A nanobody against a Fibrella SGNH hydrolase-type esterase

The nanobody covered a stretch of exposed strand, the helices beside it and their connecting loops on an SGNH hydrolase-type esterase domain-containing protein from Fibrella. This surface offered backbone groups for hydrogen bonding, nonpolar patches and scattered charges.

Target sequence: MKNFLIAVAFLLGTATASLAQKADFEPEIAAFEAQPAPAANSIVFVGSSSIRVWNGLTEAFPGKTVVQRGFGGSEMNDAIKYIGRIIAHDRPKQILLYEGDNDIGQSNASARDVYARFTTFFALARKMAPSATITFISIKPSVARKQFLATQAEANRLIKTYLSGQKNASYIDVYTPMLDAGGQPRAELFQADGLHMNAQGYDLWKQIIGPALK

Starting nanobody: QVQLVESGGGLVQPGGSLRLSCAASGSISNSYRMGWYRQAPGKQRELVAHILIDGYAYYADSVKGRFTISRDNAKNTVYLQMNSLKPEDTAVYYCNEQPPPVVIFDGGGREPVPSWGQGTQVTVSS

A model of the two together, with the target as the first chain:
């Protein structure tokens, strides 16, 4: 290409690259697939940054084969897109999903949007792993996203109600225990950004989640 | 399910102290939330205090600073230390255990049901 065409392609390529990077989790999924396949009947955690940055997740539950499949900044539709490849590689007996936080906080999705996307995820994951337990980890409250508390609670409620009609499903409430007496996020559970949990937040999640693992 | 038995109630003068105990028939180490509620005659049962699995405690505004909830997982016991008691604290006090914040569905959908003790009477009289 000539320098003029390169300059025009760079401007178009910059805009195209910017738009493409909004959907670009392929490198992270390919990295998961490049890992050795875990033992069959694994417990797979799928989700956004709260799953991705959970230090020590694979060791947190002694006697369990835990697999970490977090990809940062993801939304429910990203989990829908990739869950089939995750299931094929990891062969889970249980799938725990943490998504919807970014749908609401990044993309301003309604509770009903998150709910509809979750039911799509559930149907696909059930089809791909008919015997696996499908578990939803409720959307957490956070200091940085406290304006969304009502939307998060409603999305959690709708998803819990949906799961109550499903076989071999479970629901984990991390939302309620992360609130103080005044109904505000417990600030001591978060890093300085008020969004990502610190070690105390993950210790609480570990204690809550452990009883739900197969 | 876990049986809960309260003790330590009684008659006390205003400004006095009592320590309530809630003995569980099994382990409470994985109990998500242990709590104390109270019910005065003609009133609805109301929250007094909760203690979560991570030790975080909640108190009703009416008792904050006077009451302290604690748990001893080794003894399977929850305590309520009640100081500076007032006549308005007169009630039957109930211990409860909330099941884990995990709901398992098997096509029929069954919510876990909290366990309650029988209650212990606290009377604060002038």
């Amino acid at each position: 290409m000539k320098n003029f065409l390169i300059a025009v392609a760079f401007l178009l390529g910059t805009a195209t690259a910017s738009l493409a990077q909004k959907a670009d989790f392929e490198p992270e999924i390919a990295a998961f697939e490049a890992q050795p396949a875990p033992a069959a009947n694994s417990i797979v955690f799928v989700g956004s940054s709260s799953i991705r940055v959970w230090n020590g997740l694979t060791e947190a539950f002694p006697g369990k084969t835990v697999v970490q499949r977090g990809f940062g900044g993801s939304e429910m539709n990203d989990a829908i897109k990739y869950i089939g490849r995750i299931i094929a590689h990891d062969r889970p007996k249980q799938i725990l999903l943490y998504e919807g936080d970014n749908d609401i906080g990044q993309s301003n999705a309604s509770a009903r949007d998150v709910y509809a996307r979750f039911t799509t995820f559930f149907a696909l994951a059930r089809k791909m792993a008919p015997s696996a337990t499908i578990t939803f980890i409720s959307i957490k409250p956070s200091v940085a996203r406290k304006q969304f508390l009502a939307t998060q609670a409603e999305a959690n409620r709708l998803i819990k109600t949906y799961l109550s009609g499903q076989k071999n499903a479970s629901y984990i409430d991390v939302y309620t225990p992360m609130l103080d007496a005044g109904g505000q996020p417990r600030a001591e559970l978060f890093q300085a950004d008020g969004l990502h949990m610190n070690a105390q937040g993950y210790d609480l999640w570990k204690q809550i989640i452990g009883p739900a693992l197969k | 399910q876990v049986q809960l038995v309260e003790s330590g109630g009684g008659l006390v003068q205003p400004g006095g102290s009592l320590r309530l105990s809630c003995a569980a028939s099994g382990s409470i180490s994985n109990s998500y939330r242990m709590g104390w509620y109270r019910q005065a005659p003609g009133k609805q049962r109301e929250l007094v205090a909760h203690i979560l699995i991570d030790g975080y405690a909640y108190y009703a505004d009416s008792v904050k600073g006077r009451f302290t909830i604690s748990r001893d997982n080794a003894k399977n016991t929850v305590y309520l230390q009640m100081n500076s008691l007032k006549p308005e604290d007169t009630a039957v006090y109930y211990c409860n255990e909330q099941p884990p914040p995990v709901v398992i569905f098997d096509g029929g959908g069954r919510e876990p049901v909290p366990s309650w003790g029988q209650g212990t009477q606290v009377t604060v009289s002038s």

All structures and outcomes were computed rather than measured, with each effect judged by comparing predicted interfaces. Numbering is sequential along each chain and follows no antibody scheme. Of the residues named below, those up to 111 belong to the nanobody and the higher ones to the target.

At the start, CDR3 ran along the target's strand, while CDR1 and CDR2 lay around Pro177, Arg186 and the helix bearing Gln207. Each round mutated the running best, initially this design.

Round 1. Y32R/V103P/F105Y/E111R made the modelled interaction far weaker, and no reliable pose emerged. In CDR3, Val103 had formed a backbone hydrogen bond with target Tyr171, and Glu111 a salt bridge with Lys160. Proline lacks an amide hydrogen and arginine reverses the charge, so either could have contributed.

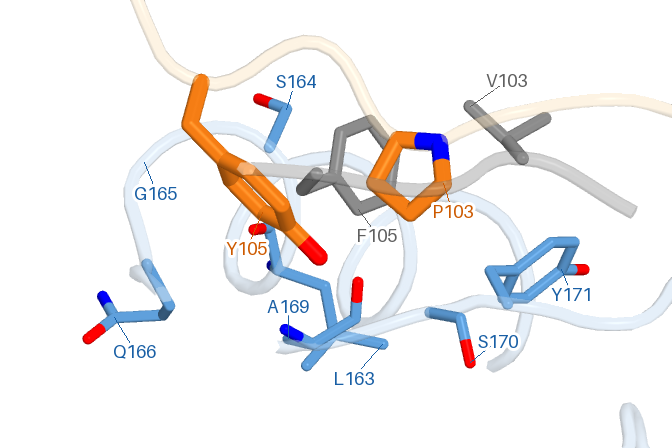
F105Y and V103P overlaid on the earlier pose near target Leu163, Ala169 and Tyr171, with old side chains gray, new ones orange and target residues blue. Here and below, any dashes link polar atoms that lie close in one sampled model; only those that persist from model to model count as bonds in the text.

Round 2. With Y56R/D106I, the modelled interaction weakened greatly and the placement became uncertain. Tyr56 in CDR2 had rested against target Asp180 and Arg186, whereas Asp106 only grazed the target. Putting a positive charge beside Arg186 was a plausible cause.

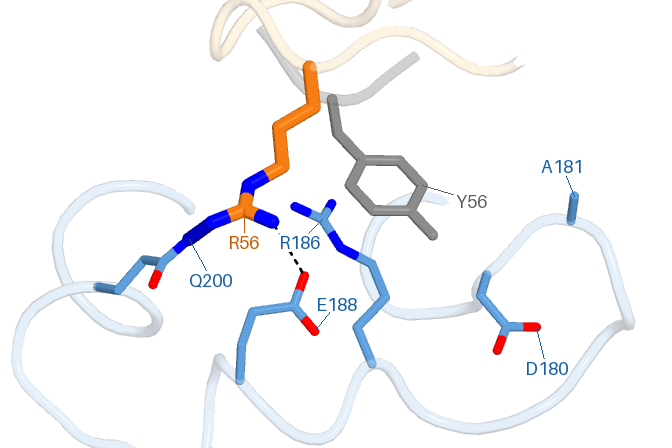
Y56R beside target Asp180, Arg186 and Glu188.

Round 3. Y32I/D54E/V102I/F105L also gave a much weaker modelled interaction, without a dependable pose. These conservative-looking mutations lengthened Asp54, the salt-bridge partner of target Arg186, enlarged Val102 against Ile172 and Ala212, and removed the aromatic rings at 32 and 105. Their effects could not be separated.

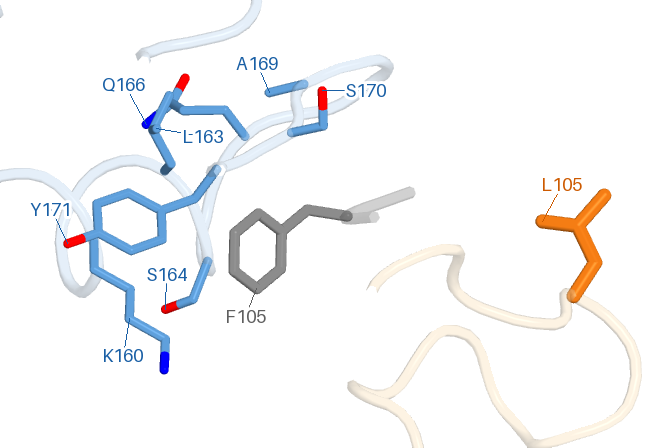
F105L overlaid on the earlier pose near target Leu163, Ser164 and Ala169.

Round 4. The modelled interaction grew weaker with L52I/Y58S/F105M/G107A. Phe105 had covered target Leu163, Ser164 and Ala169 while bonding to the strand's backbone, but the flexible methionine only brushed that area. Ala107 lost the glycine's backbone bond to Gln166, and in CDR2, Ile52 and Ser58 kept only faint contact.

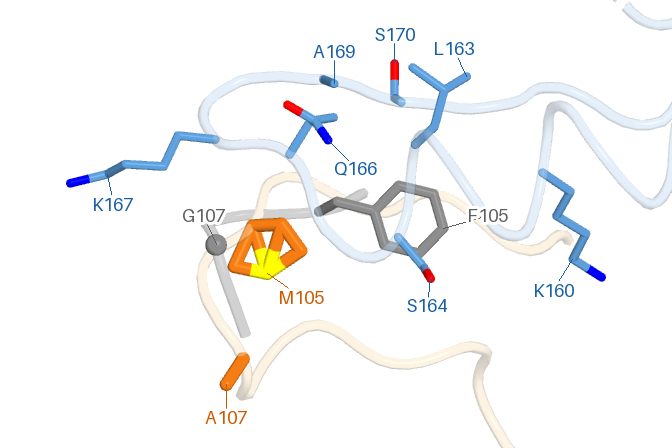
F105M and G107A near target Leu163, Gln166 and Ala169.

Round 5. P101Q/F105N/G109P weakened the modelled interaction. Gln101 lost the proline's backbone bond to target Asp173 and its contact with Ile208. Asn105 bonded to the backbone of Ser164 and Gln166 instead of the strand, and Pro109 leaned on Ser164. These new contacts apparently did not make up for the loosened strand pairing.

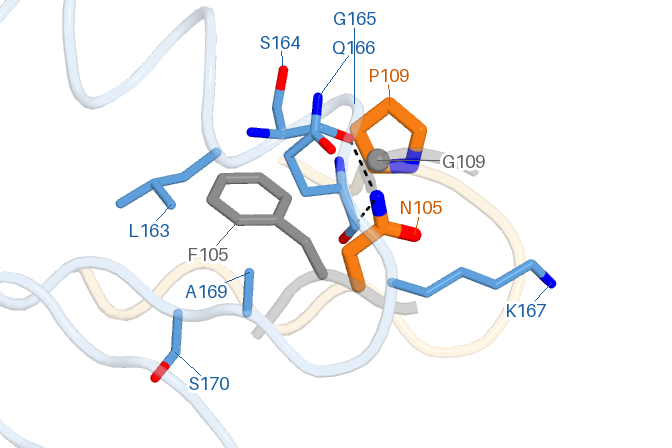
F105N and G109P near target Ser164, Gln166 and Ala169.

Round 6. L52G/G55S/Y56R/R110E left the modelled interaction weaker. Gly52 gave up the leucine's contact with target Pro177, and Tyr58 lost its hold on Leu179. Arg56 formed a salt bridge with Glu188 but sat near the like-charged Arg186, which may have offset the benefit. Positions 55 and 110 stayed clear of the target.

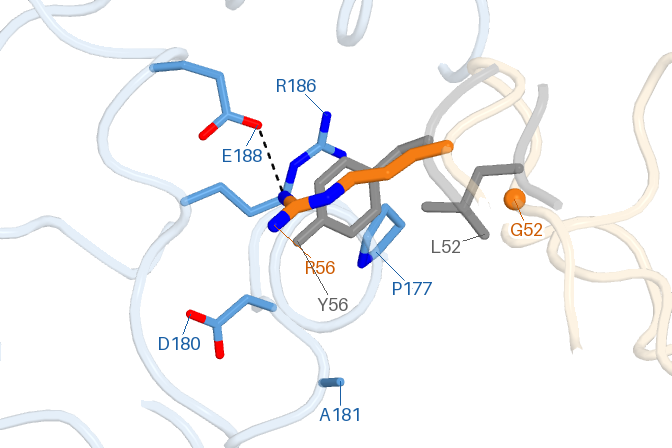
Y56R and L52G near target Pro177, Arg186 and Glu188.

Round 7. L52Q/P101A strengthened the modelled interaction and became the running best. Gln52 still lay against target Pro177, and its amide added a hydrogen bond to that residue's backbone. Ala101 kept the backbone bond to Asp173 but shed the proline's packing, while Tyr58 lost contact with Leu179 and Asp180. The gain could have come from the new bond, a less constrained CDR3, or both.

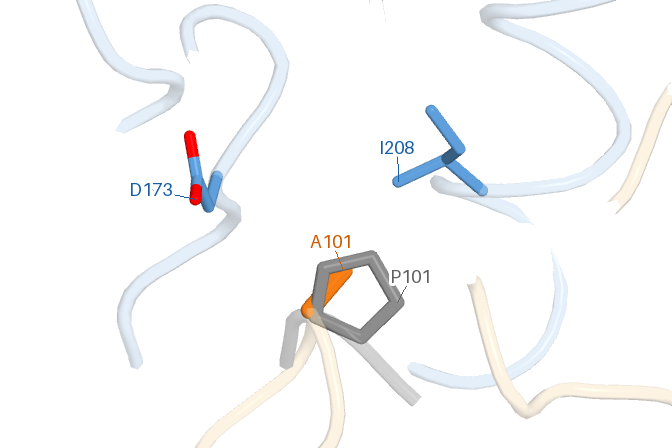
P101A beside target Asp173 and Ile208.

Round 8. Q52G/A101P produced a weaker modelled interaction than the new running best. Pro101 regained its packing on target Asp173 and Ile208, but Gly52 had no side chain to reach Pro177. As in round 6, leaving that ring uncovered may have been costly.

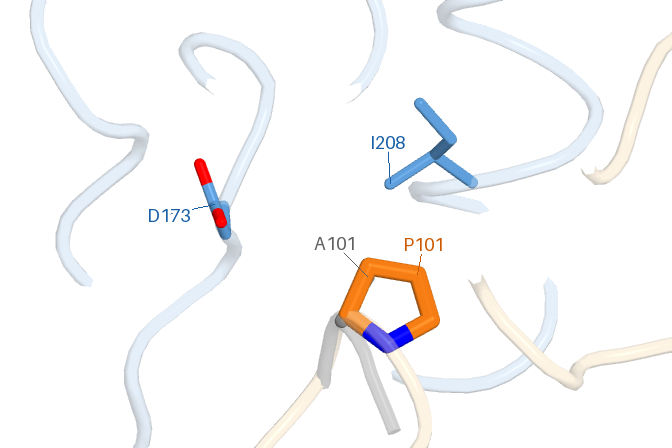
A101P beside target Asp173 and Ile208.

Round 9. Y32L/G109T left the modelled interaction essentially unchanged and was not kept. Leu32 in CDR1 touched target Ile208 as well as Pro177, suggesting that an aliphatic side chain could replace the ring. Thr109 lost the glycine's backbone bond to Ser164, but Gly108 took it over.

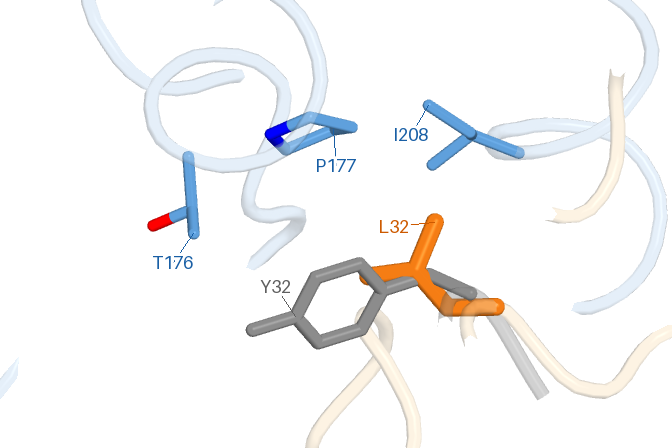
Y32L near target Pro177 and Ile208.

Round 10. The modelled interaction became stronger with I53V/Y58R/F105Y, and this variant took over as the running best. Val53 and Arg58 preserved the contacts with target Gln207 and Ala181, respectively. Tyr105 kept a ring over Leu163, Ser164 and Ala169, trading contact with Ser170 and Tyr171 for a backbone bond to Asn168. No mutation could be credited alone, but F105Y by itself now seemed an unlikely cause of the loss in round 1.

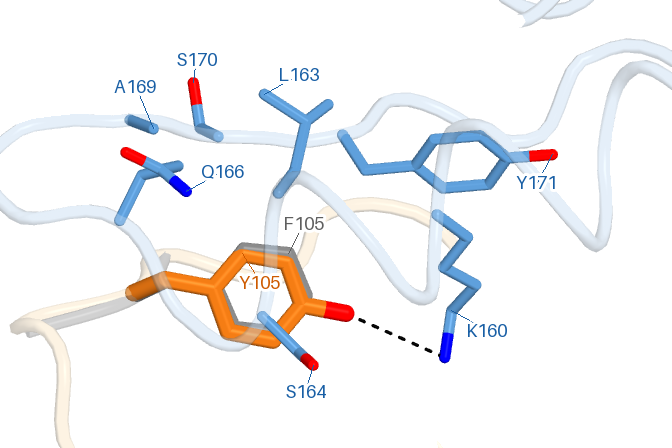
F105Y near target Leu163, Ser164 and Ala169.

Round 11. R33E/Y56N/Y105T/D106S made the modelled interaction far weaker, leaving no trustworthy pose. Arg33 and Asp106 had been marginal contacts. The likelier cause was the exchange of the tyrosines for small polar residues, which could cover less of target Arg186 and the Leu163 patch.

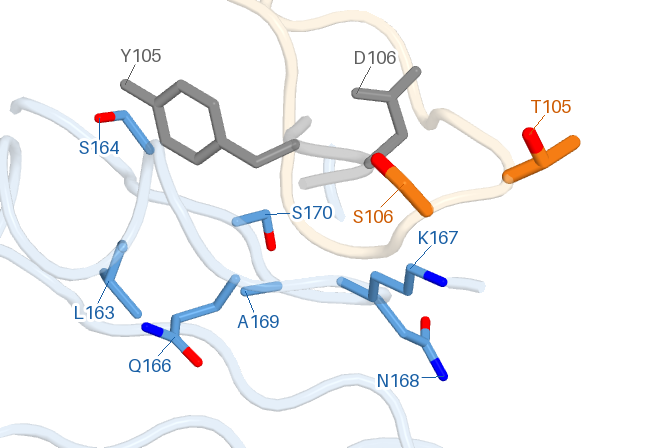
Y105T and D106S overlaid on the earlier pose near target Leu163, Asn168 and Ala169.

Round 12. A large weakening of the modelled interaction followed A101I/D106G/G108W/G109R. Ile101 added packing on target Asp173 and Ile208, and Gly106 remained peripheral. However, Trp108 and Arg109 made no lasting contact, and the backbone bonds from Gly107 to Gln166 and Gly109 to Ser164 disappeared. Bulky residues probably distorted this glycine-rich turn.

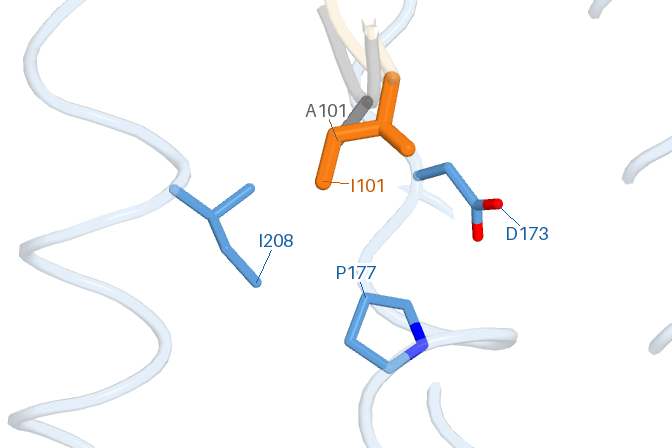
A101I near target Asp173, Pro177 and Ile208.

Round 13. Y56L/V102P/Y105Q sharply weakened the modelled interaction, and the nanobody could not be placed with confidence. The rings against target Arg186 and Leu163 were again removed, and a proline entered the segment paired with the target's strand. Any of these could have mattered.

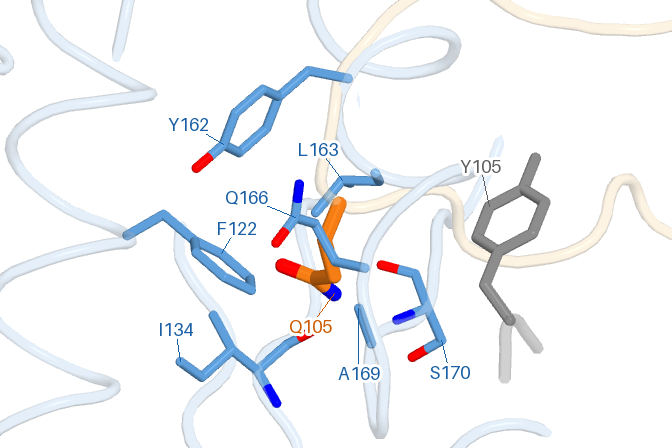
Y105Q overlaid on the earlier pose near target Leu163, Gln166 and Ala169.

Round 14. N30Y/Q52I/D54M/Y105W likewise yielded a far weaker modelled interaction and no reliable pose. Methionine could not reproduce Asp54's salt bridge with target Arg186, nor isoleucine Gln52's hydrogen bond to Pro177. Tyr30 and Trp105 also added bulk where smaller residues had met Pro211 and Leu163.

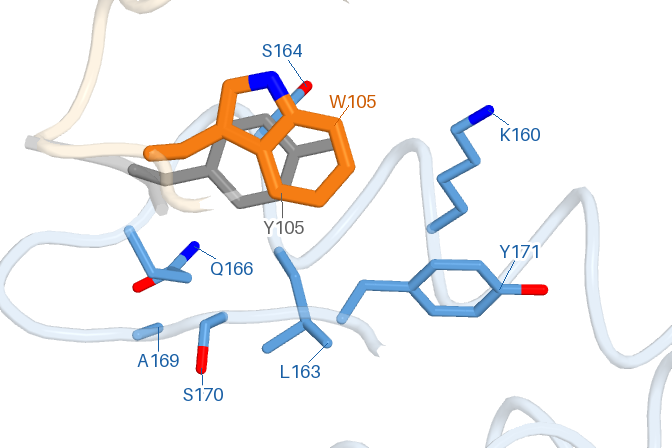
Y105W near target Leu163, Ser164 and Ala169.

Round 15. Under V53I/Y56R, the modelled interaction became much weaker. Arg56 again reached target Glu188 while lying close to Arg186. Ile53 only skimmed Leu204 and Gln207, and Gln52 came away from Pro177. Since earlier running bests had carried Ile53, the arginine was the stronger suspect.

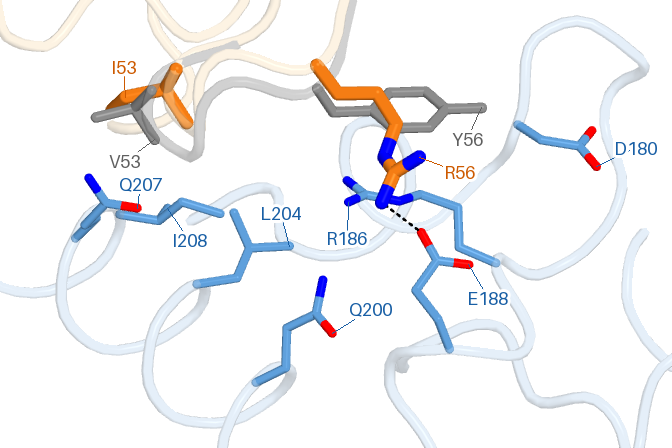
Y56R and V53I near target Arg186, Glu188 and Gln207.

Round 16. V102P/V103I weakened the modelled interaction. Pro102 still lay against target Ile172 and Ala212, but the flanking backbone bonds, from position 101 to Asp173 and from 103 to Tyr171, were lost. New side-chain contacts by Ile104 and Tyr105 apparently could not replace that pairing.

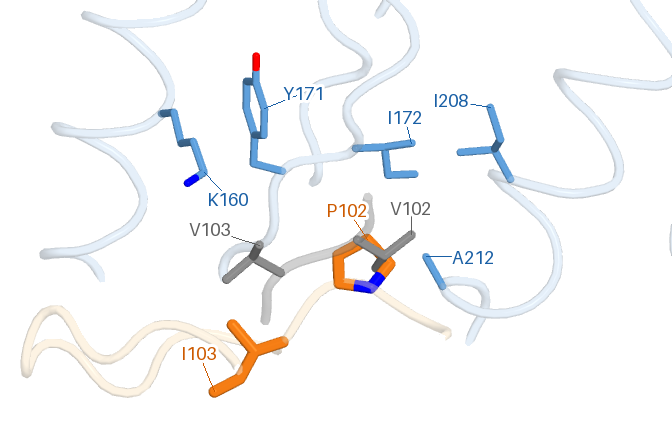
V102P and V103I near target Tyr171, Ile172 and Ala212.

Round 17. N30S/Y32L/P100T/I104V gave a stronger modelled interaction and was carried forward. Leu32 sat on target Ile208 rather than Pro177, Ser30 and Thr100 lightly touched Pro211, and Val104 stayed marginal. Elsewhere, Ala101 settled against Asp173 and Asp106 bonded to the backbone of Asn168, although Val102 left Ile172 and Gly109 lost its bond to Ser164. CDR3 may have seated better, but these mixed changes did not clearly explain the gain.

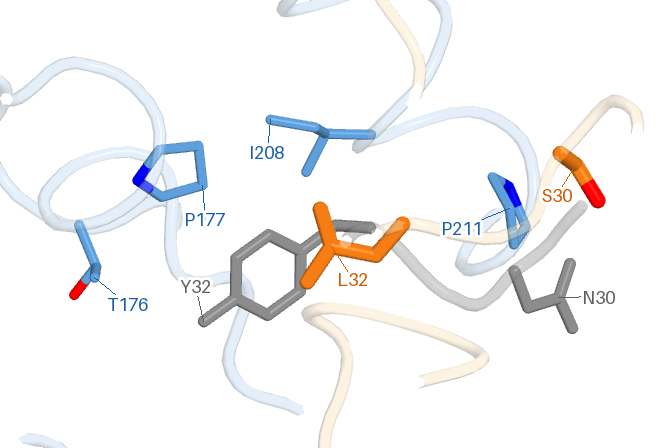
Y32L and N30S near target Pro177, Ile208 and Pro211.

Round 18. Q52L/V104I made no appreciable difference to the modelled interaction and was not adopted. Leu52 covered target Pro177 without the hydrogen bond, and position 104 remained peripheral. In this background, covering the proline seemed to matter more than bonding to it.

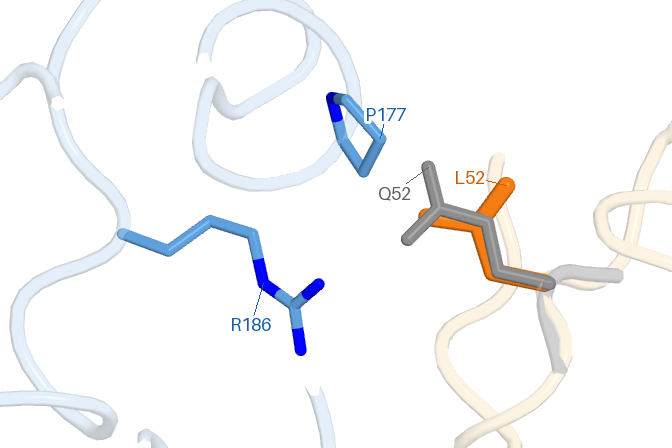
Q52L near target Pro177 and Arg186.

The best design overall came from round 17 and carried N30S/Y32L/L52Q/I53V/Y58R/P100T/P101A/I104V/F105Y. Its modelled interaction was far stronger than that of the starting nanobody, and its interface was predicted with confidence.

Final nanobody: QVQLVESGGGLVQPGGSLRLSCAASGSISSSLRMGWYRQAPGKQRELVAHIQVDGYARYADSVKGRFTISRDNAKNTVYLQMNSLKPEDTAVYYCNEQPTAVVVYDGGGREPVPSWGQGTQVTVSS

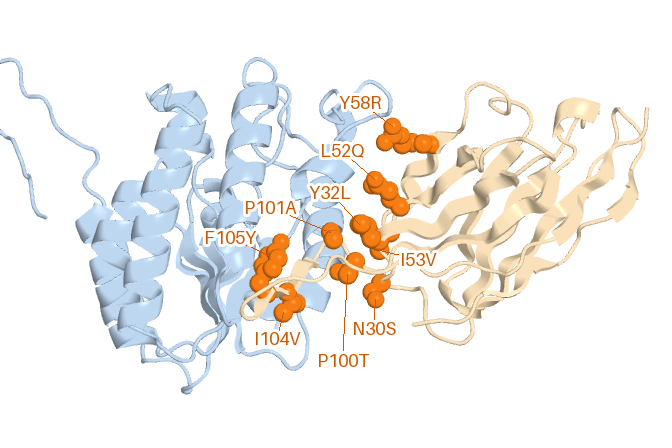
The whole final complex, with the target pale blue, the nanobody pale orange and side chains that differ from the start as orange spheres.

The predictions favored a CDR3 whose backbone paired with the target at Asp173, Tyr171, Ala169 and Asn168. That meant alanine at 101, valines at 102 and 103, and tyrosine or phenylalanine at 105 over the Leu163 patch. A glycine-rich turn at 107 to 109 followed Gln166 and Ser164, and the acidic Glu111 met Lys160.

In CDR2, the predictions favored Asp54 and an aromatic Tyr56 against target Arg186, with glutamine or leucine at 52 covering Pro177 and a branched nonpolar residue at 53 against Gln207. Leucine or tyrosine served at 32 in CDR1. They disfavored arginine at 56, glycine at 52, proline at 102 or 103, bulky residues in the turn and nonaromatic residues at 105. Because mutations always came in groups, these preferences remain inferences from recurring patterns.